# A Nanobody Against an HD Domain-Containing Protein

The target was an HD domain-containing protein from Bacillota. Its binding site comprised two stretches of chain, each part helix and part loop.

Target sequence: MSNILEKAKEIARKAHLGQKDKAGEDYIYHPLWVSAHVDGEKTKTAALLHDVLEDTSVTSKDLLNQGIPREIVNSVIVLTRKSGEDYFDYIKRVKKDPVARQVKIADLKHNIDLSRLPKVTEEDIKRNKKYRKALEYLEN

Starting nanobody: QVQLQESGGGLVQAGGSLRLSCAASGSSIRGLNLGWYRQAPGKQREFVAISGKRSINYAGSVKGRFTISRDNAKNTVYLQMNSLEPEDTAVYYCNVLQSLIFYWGQGTQVTVSA

In silico complex, binder last:
Amino acid sequence: MSNILEKAKEIARKAHLGQKDKAGEDYIYHPLWVSAHVDGEKTKTAALLHDVLEDTSVTSKDLLNQGIPREIVNSVIVLTRKSGEDYFDYIKRVKKDPVARQVKIADLKHNIDLSRLPKVTEEDIKRNKKYRKALEYLEN
Amino acid sequence: QVQLQESGGGLVQAGGSLRLSCAASGSSIRGLNLGWYRQAPGKQREFVAISGKRSINYAGSVKGRFTISRDNAKNTVYLQMNSLEPEDTAVYYCNVLQSLIFYWGQGTQVTVSA
């Protein structure tokens, strides 16, 4: 494992400490899964960090100061939905960055898997439909 | 650098309540991950509650009884502890994550008598 991948894992573990997913599992397993399902060091690193800016107090400046290359930090910024941004405008923006695109495809594939949830709600089904639409767009 | 000081601990009867405070200085807590942890004698420090950017999570053993909150204007994080049990006896620590470093307070003792 490269030095940068190990560093990104440590950052993600710190940043997501105590956070749980919808299934009640430690949130860190989500970025680990996404990283395992993409190819290339840059893309795997971006995958590990893809929710860090959105979900935690960690900033892009923090990532740079830890030695995460700027091109990877830029892809993580692309993966971070802006306040008030329309979801499909966000997805269109993501598609333009090859690293972010691959990460989001894997991210959506993980999130679409409803079998991970102990109980599936109507909101989960609506969100799943939106995610399948986004996934179709990103893959074409 | 942020510095943290906990207060509000003490001796309380089972079933009682305490409110812990964690005053921060040297930096604003606005937007930071905030947490409460506890350590009973002879045990490892364990997670109690976290207030993150987008979510709040609790350890299963305290869910429904404890509430984490923050007051950004007072630069303070709180832990409201209700329906206290002897098993909640521990030193309670707050922390923040700033610039990828965890900063910890000195701890405040909570003792719950039967």

Numbering runs sequentially along each chain and follows no antibody scheme. On the target, one stretch ran from I11 to K20 and the other from L53 to Q66. Every complex described here was modeled, and every outcome is a prediction rather than a measurement.

## Step 1: L to A at position 34, S to Y at position 99

The nanobody's L34, in CDR1, had no consistent target contact, and S99, in CDR3, only grazed target D62. The double mutant scored above the start and was carried forward. Neither new residue added a contact, so the interface offered no clear explanation.

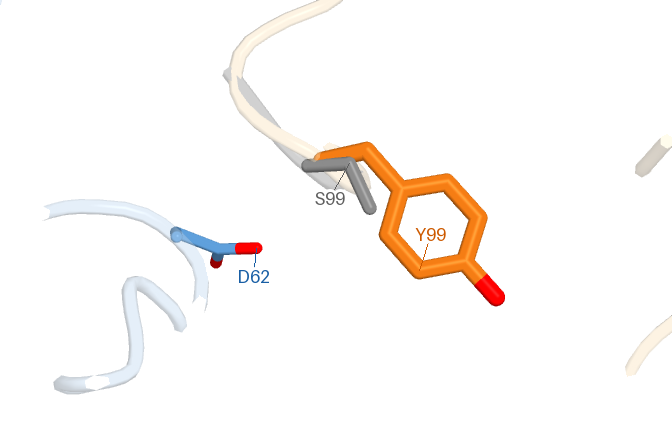
S (gray) to Y (orange) at position 99, beside target D62 (blue). Dashes in these pictures mark polar contacts in a single prediction; the text follows the consensus of the predictions, so the two can differ.

## Step 2: F to Y at position 102

F102, in CDR3, rested against target K14 and L17. Tyrosine was predicted to impair binding and was dropped. It kept that packing and added a hydrogen bond to the K14 backbone, a reminder that an extra bond need not make a better design.

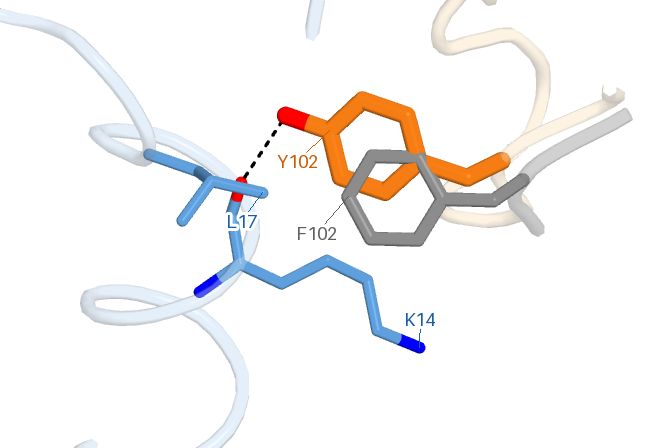
F to Y at position 102, with target K14 and L17.

## Step 3: F to W at position 102

A larger ring replaced the same phenylalanine against target K14 and L17. The variant scored level with the best design so far, and F102 stayed. Tryptophan preserved the packing and also bonded to the K14 backbone, again without net benefit.

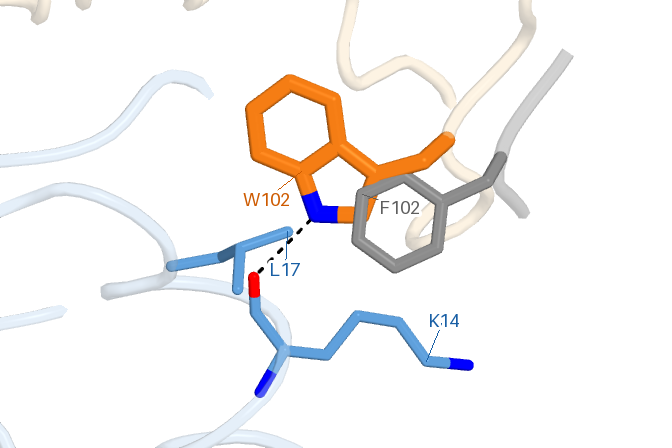
F to W at position 102, with target K14 and L17.

## Step 4: L to D at positions 97 and 100

In CDR3, the L97 backbone hydrogen-bonded to target S57. L100 lay against target I11, V58, D62 and Q66, with its backbone bonded to K14. The variant scored far below the best design so far and was discarded. It could not be placed reliably on the target. A negative charge among nonpolar groups and near D62 was probably costly, although neither mutation was tested alone.

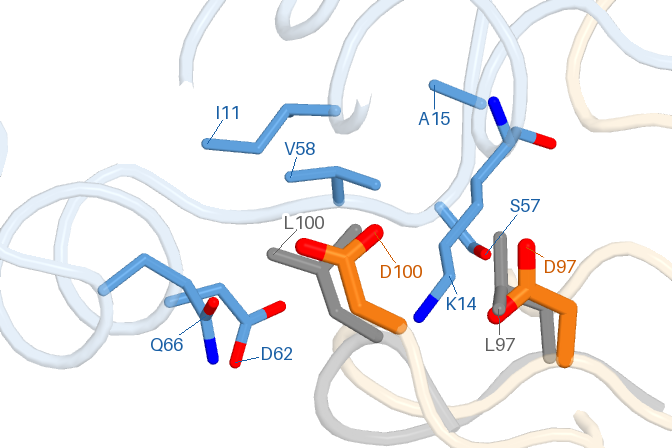
L to D at positions 97 and 100, overlaid on the earlier pose, with target I11, K14, S57, V58, D62 and Q66.

## Step 5: L to H at position 32, F to E at position 102

L32, in CDR1, touched target S57, while F102 covered target K14 and L17. Together the mutations were predicted to impair binding severely, and neither was kept. The binding geometry became uncertain, perhaps because polar side chains replaced nonpolar packing at one or both positions.

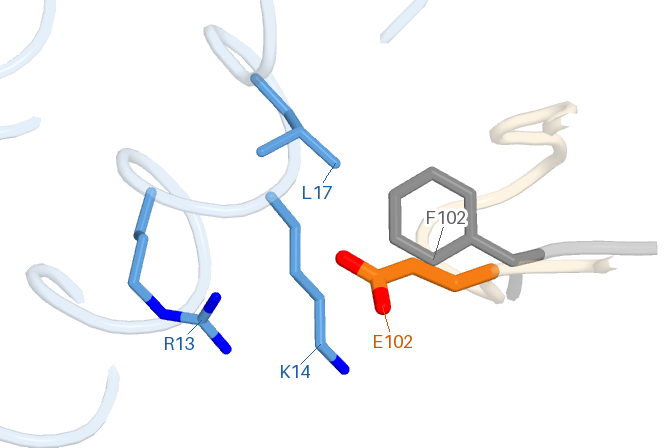
F to E at position 102, with target R13, K14 and L17.

## Step 6: G to Y at position 31, N to V at position 33

In CDR1, G31 brushed target S57, and N33 hydrogen-bonded to the backbone of target A15 and S57. This pair scored far below the best design so far and was set aside. No dependable complex emerged. Valine cannot make asparagine's side-chain hydrogen bonds, a plausible cause, though tyrosine's bulk may also have mattered.

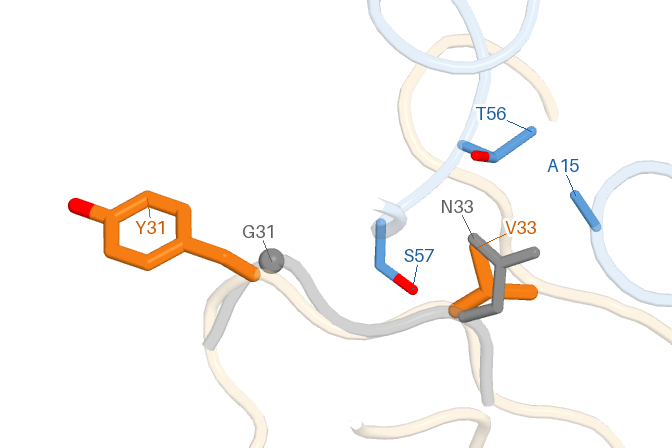
G to Y at position 31 and N to V at position 33, with target A15, T56 and S57.

## Step 7: R to Y at position 54

R54, in CDR2, lay along target E54 and D55 and formed a salt bridge with D55. Tyrosine was predicted to impair binding greatly, so arginine remained. Y54 still touched E54, but the salt bridge vanished, and neighboring K53 lost its contacts with target L53 and D55. Positive charge likely helped hold the loop against this acidic patch.

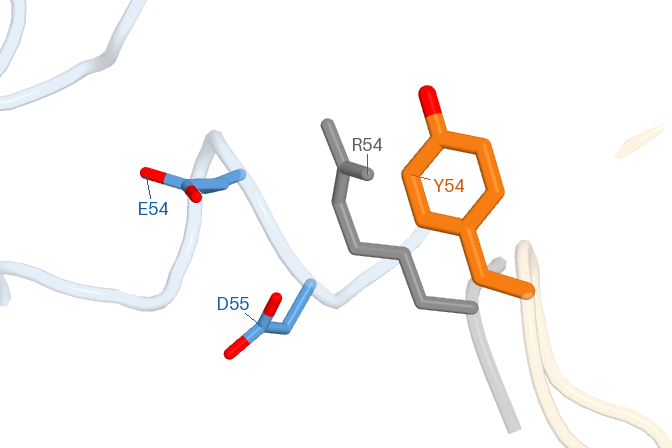
R to Y at position 54, with target E54 and D55.

## Step 8: K to R at position 53, Y to K at position 99

K53 bonded to the backbone of target L53 and leaned on D55 and T56, while Y99 skimmed target D62. Scoring below the best design so far, the variant was dropped. Both new residues reproduced the old contacts, leaving the decline unexplained.

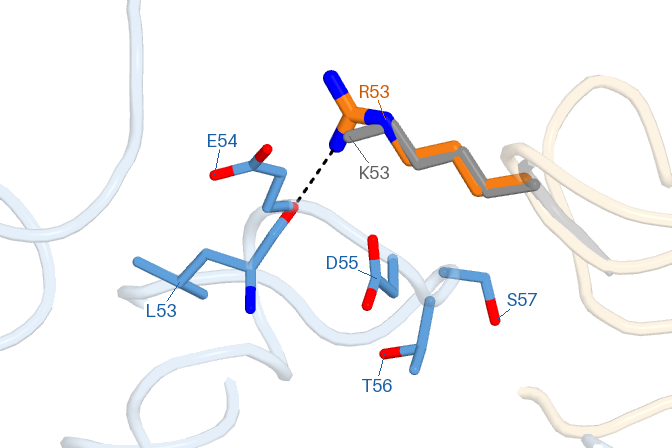
K to R at position 53, with target residues L53 through S57.

## Step 9: N to S at position 57

The nanobody's N57, in CDR2, sat against target G18, Q19 and K20 and bonded to the G18 backbone. Serine was predicted to improve binding and was adopted. It touched Q19 and K20 and bonded to the K20 backbone instead, while nanobody K53 gained a backbone-to-backbone hydrogen bond with target D55. The shorter side chain may have let CDR2 settle more snugly.

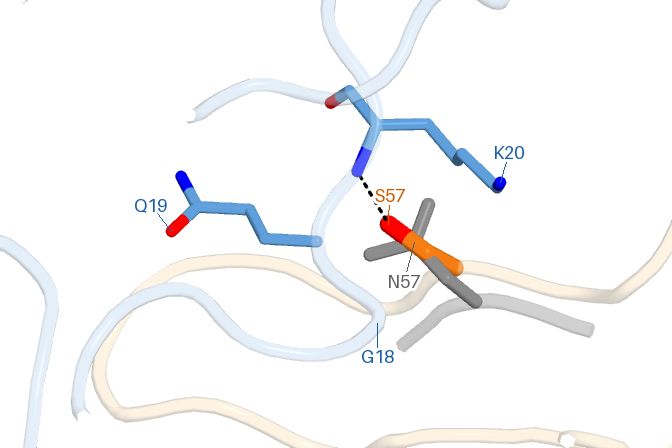
N to S at position 57, with target G18, Q19 and K20.

## Step 10: G to N at position 31

G31 made only glancing contact with target S57. Asparagine left predicted binding essentially unchanged and was not retained. Its contact was equally marginal, suggesting a position on the rim of the interface.

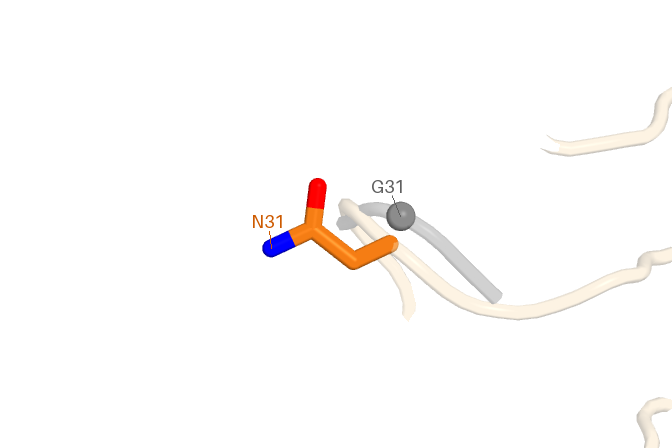
G to N at position 31, with no target residue near enough to draw.

## Step 11: G to L at position 52

G52, in CDR2, scarcely reached target D55. The leucine variant scored above the best design so far and replaced it. L52 packed against target Q19, and nanobody N33 gained another hydrogen bond to target S57, although L97 lost a contact with target K14. Leucine probably filled space that glycine had left empty.

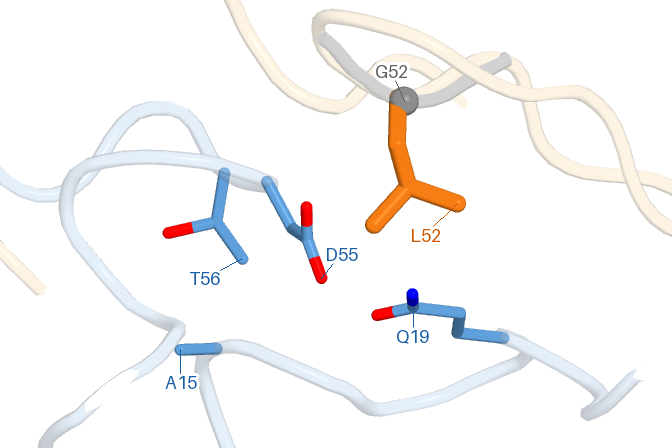
G to L at position 52, with target A15, Q19, D55 and T56.

## Step 12: R to K at position 54, L to N at position 100

By now R54 formed its salt bridge with target E54, and L100 nestled among target I11, K14, V58, D62 and Q66. The mutations were predicted to impair binding sharply and were discarded. The nanobody's placement was unresolved. Since lysine preserved the charge, loss of leucine's nonpolar packing seemed the likelier cause, but arginine's shape could also have counted.

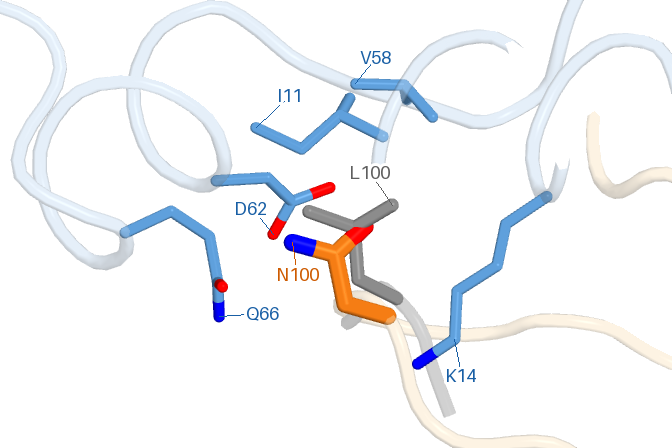
L to N at position 100, overlaid on the earlier pose, with target I11, K14, V58, D62 and Q66.

## Step 13: A to V at position 34, Y to S at position 99

A34 had no lasting target contact, and Y99 only brushed target D62. The variant scored about even with the best design so far, which stood. Valine and serine were just as detached, suggesting that both positions allowed some latitude.

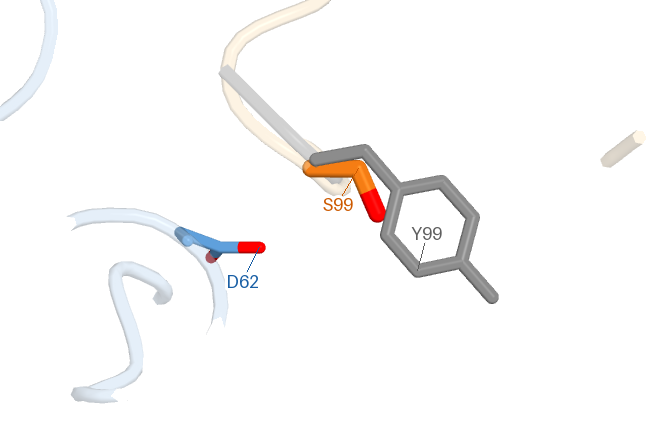
Y to S at position 99, with target D62.

## Step 14: Y to M at position 99

Here Y99, at the fringe of target D62, was mutated alone. Predicted binding held steady, and tyrosine stayed. Methionine made similarly faint contact, so the aromatic ring appeared dispensable.

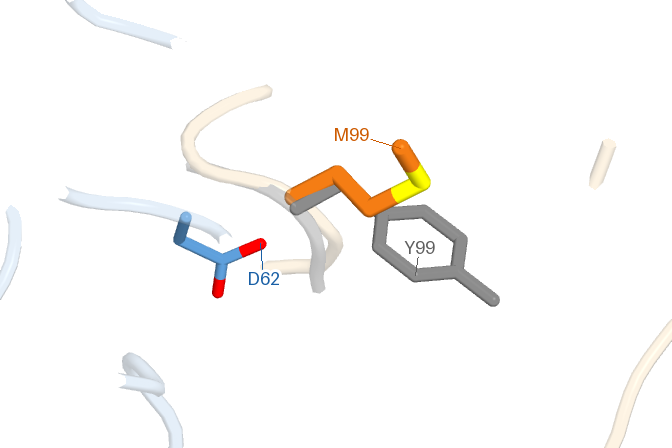
Y to M at position 99, with target D62.

## Step 15: L to I at position 32, L to N at position 100

L32 rested on target S57, and L100 occupied the patch around target I11 and V58. The pair scored far below the best design so far and was rejected. No trustworthy arrangement of the two proteins was found. Isoleucine was the milder change, so suspicion again fell on a polar residue at position 100, without proof.

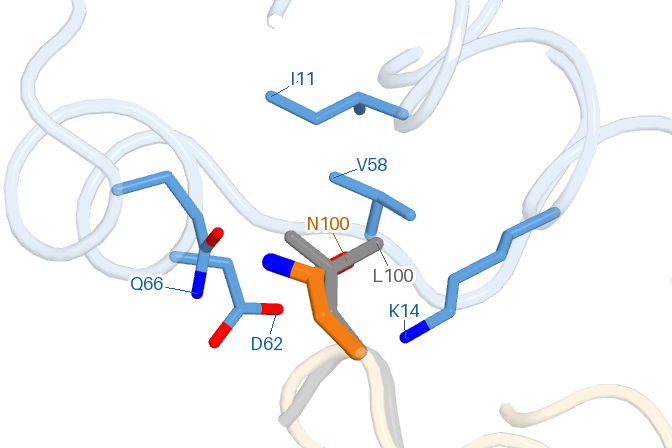
L to N at position 100, superimposed on the earlier pose, with target I11, K14, V58, D62 and Q66.

## Step 16: G to D at position 31

This mutation put a negative charge where G31 grazed target S57. It made no appreciable difference to predicted binding, and glycine was kept. Like asparagine, aspartate hardly met the target, which probably explained the tolerance.

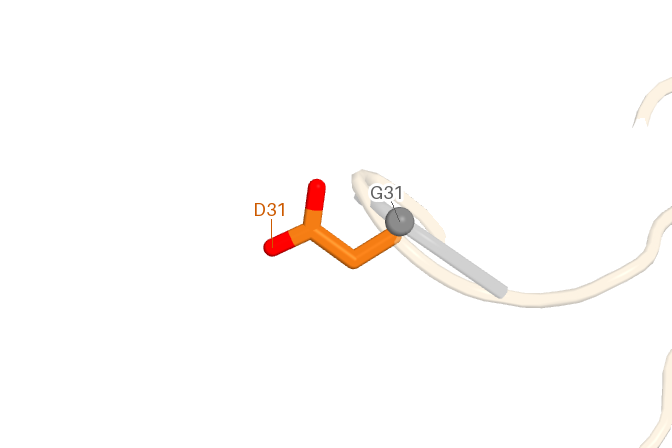
G to D at position 31, with no target residue near enough to draw.

## The final design and what the target favors

The best design overall came from step 11 and scored far above the start, with a confidently modeled interface. It carried L to A at position 34, G to L at position 52, N to S at position 57 and S to Y at position 99.

Final sequence: QVQLQESGGGLVQAGGSLRLSCAASGSSIRGLNAGWYRQAPGKQREFVAISLKRSISYAGSVKGRFTISRDNAKNTVYLQMNSLEPEDTAVYYCNVLQYLIFYWGQGTQVTVSA

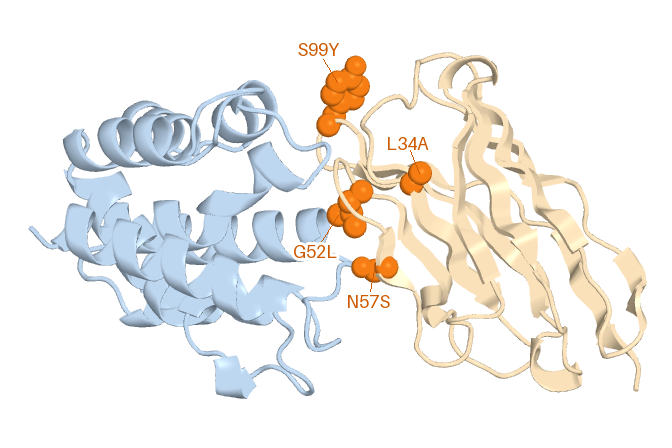
The final complex, with the target pale blue, the nanobody pale orange and the mutated side chains as orange spheres.

In CDR3, the predictions favor leucine at position 100, against target I11 and V58, and phenylalanine or tryptophan at 102, over target K14 and L17. The nanobody's L32, N33 and L97 gather around target S57, with asparagine supplying side-chain hydrogen bonds. F47 and I50 cover target G18 but were never varied. In CDR2, the predictions favor leucine at 52 against target Q19, arginine at 54 beside the acidic E54 and D55, and a small serine at 57 near target K20, with K53 left to bond to the target backbone.

The single mutations to avoid are tyrosine at 54 and, less severely, at 102. Polar or charged replacements at 32, 97, 100 and 102, and valine at 33, also look unfavorable, though that evidence comes from paired mutations. Positions 31, 34 and 99 contribute little direct contact and appear to leave the most freedom.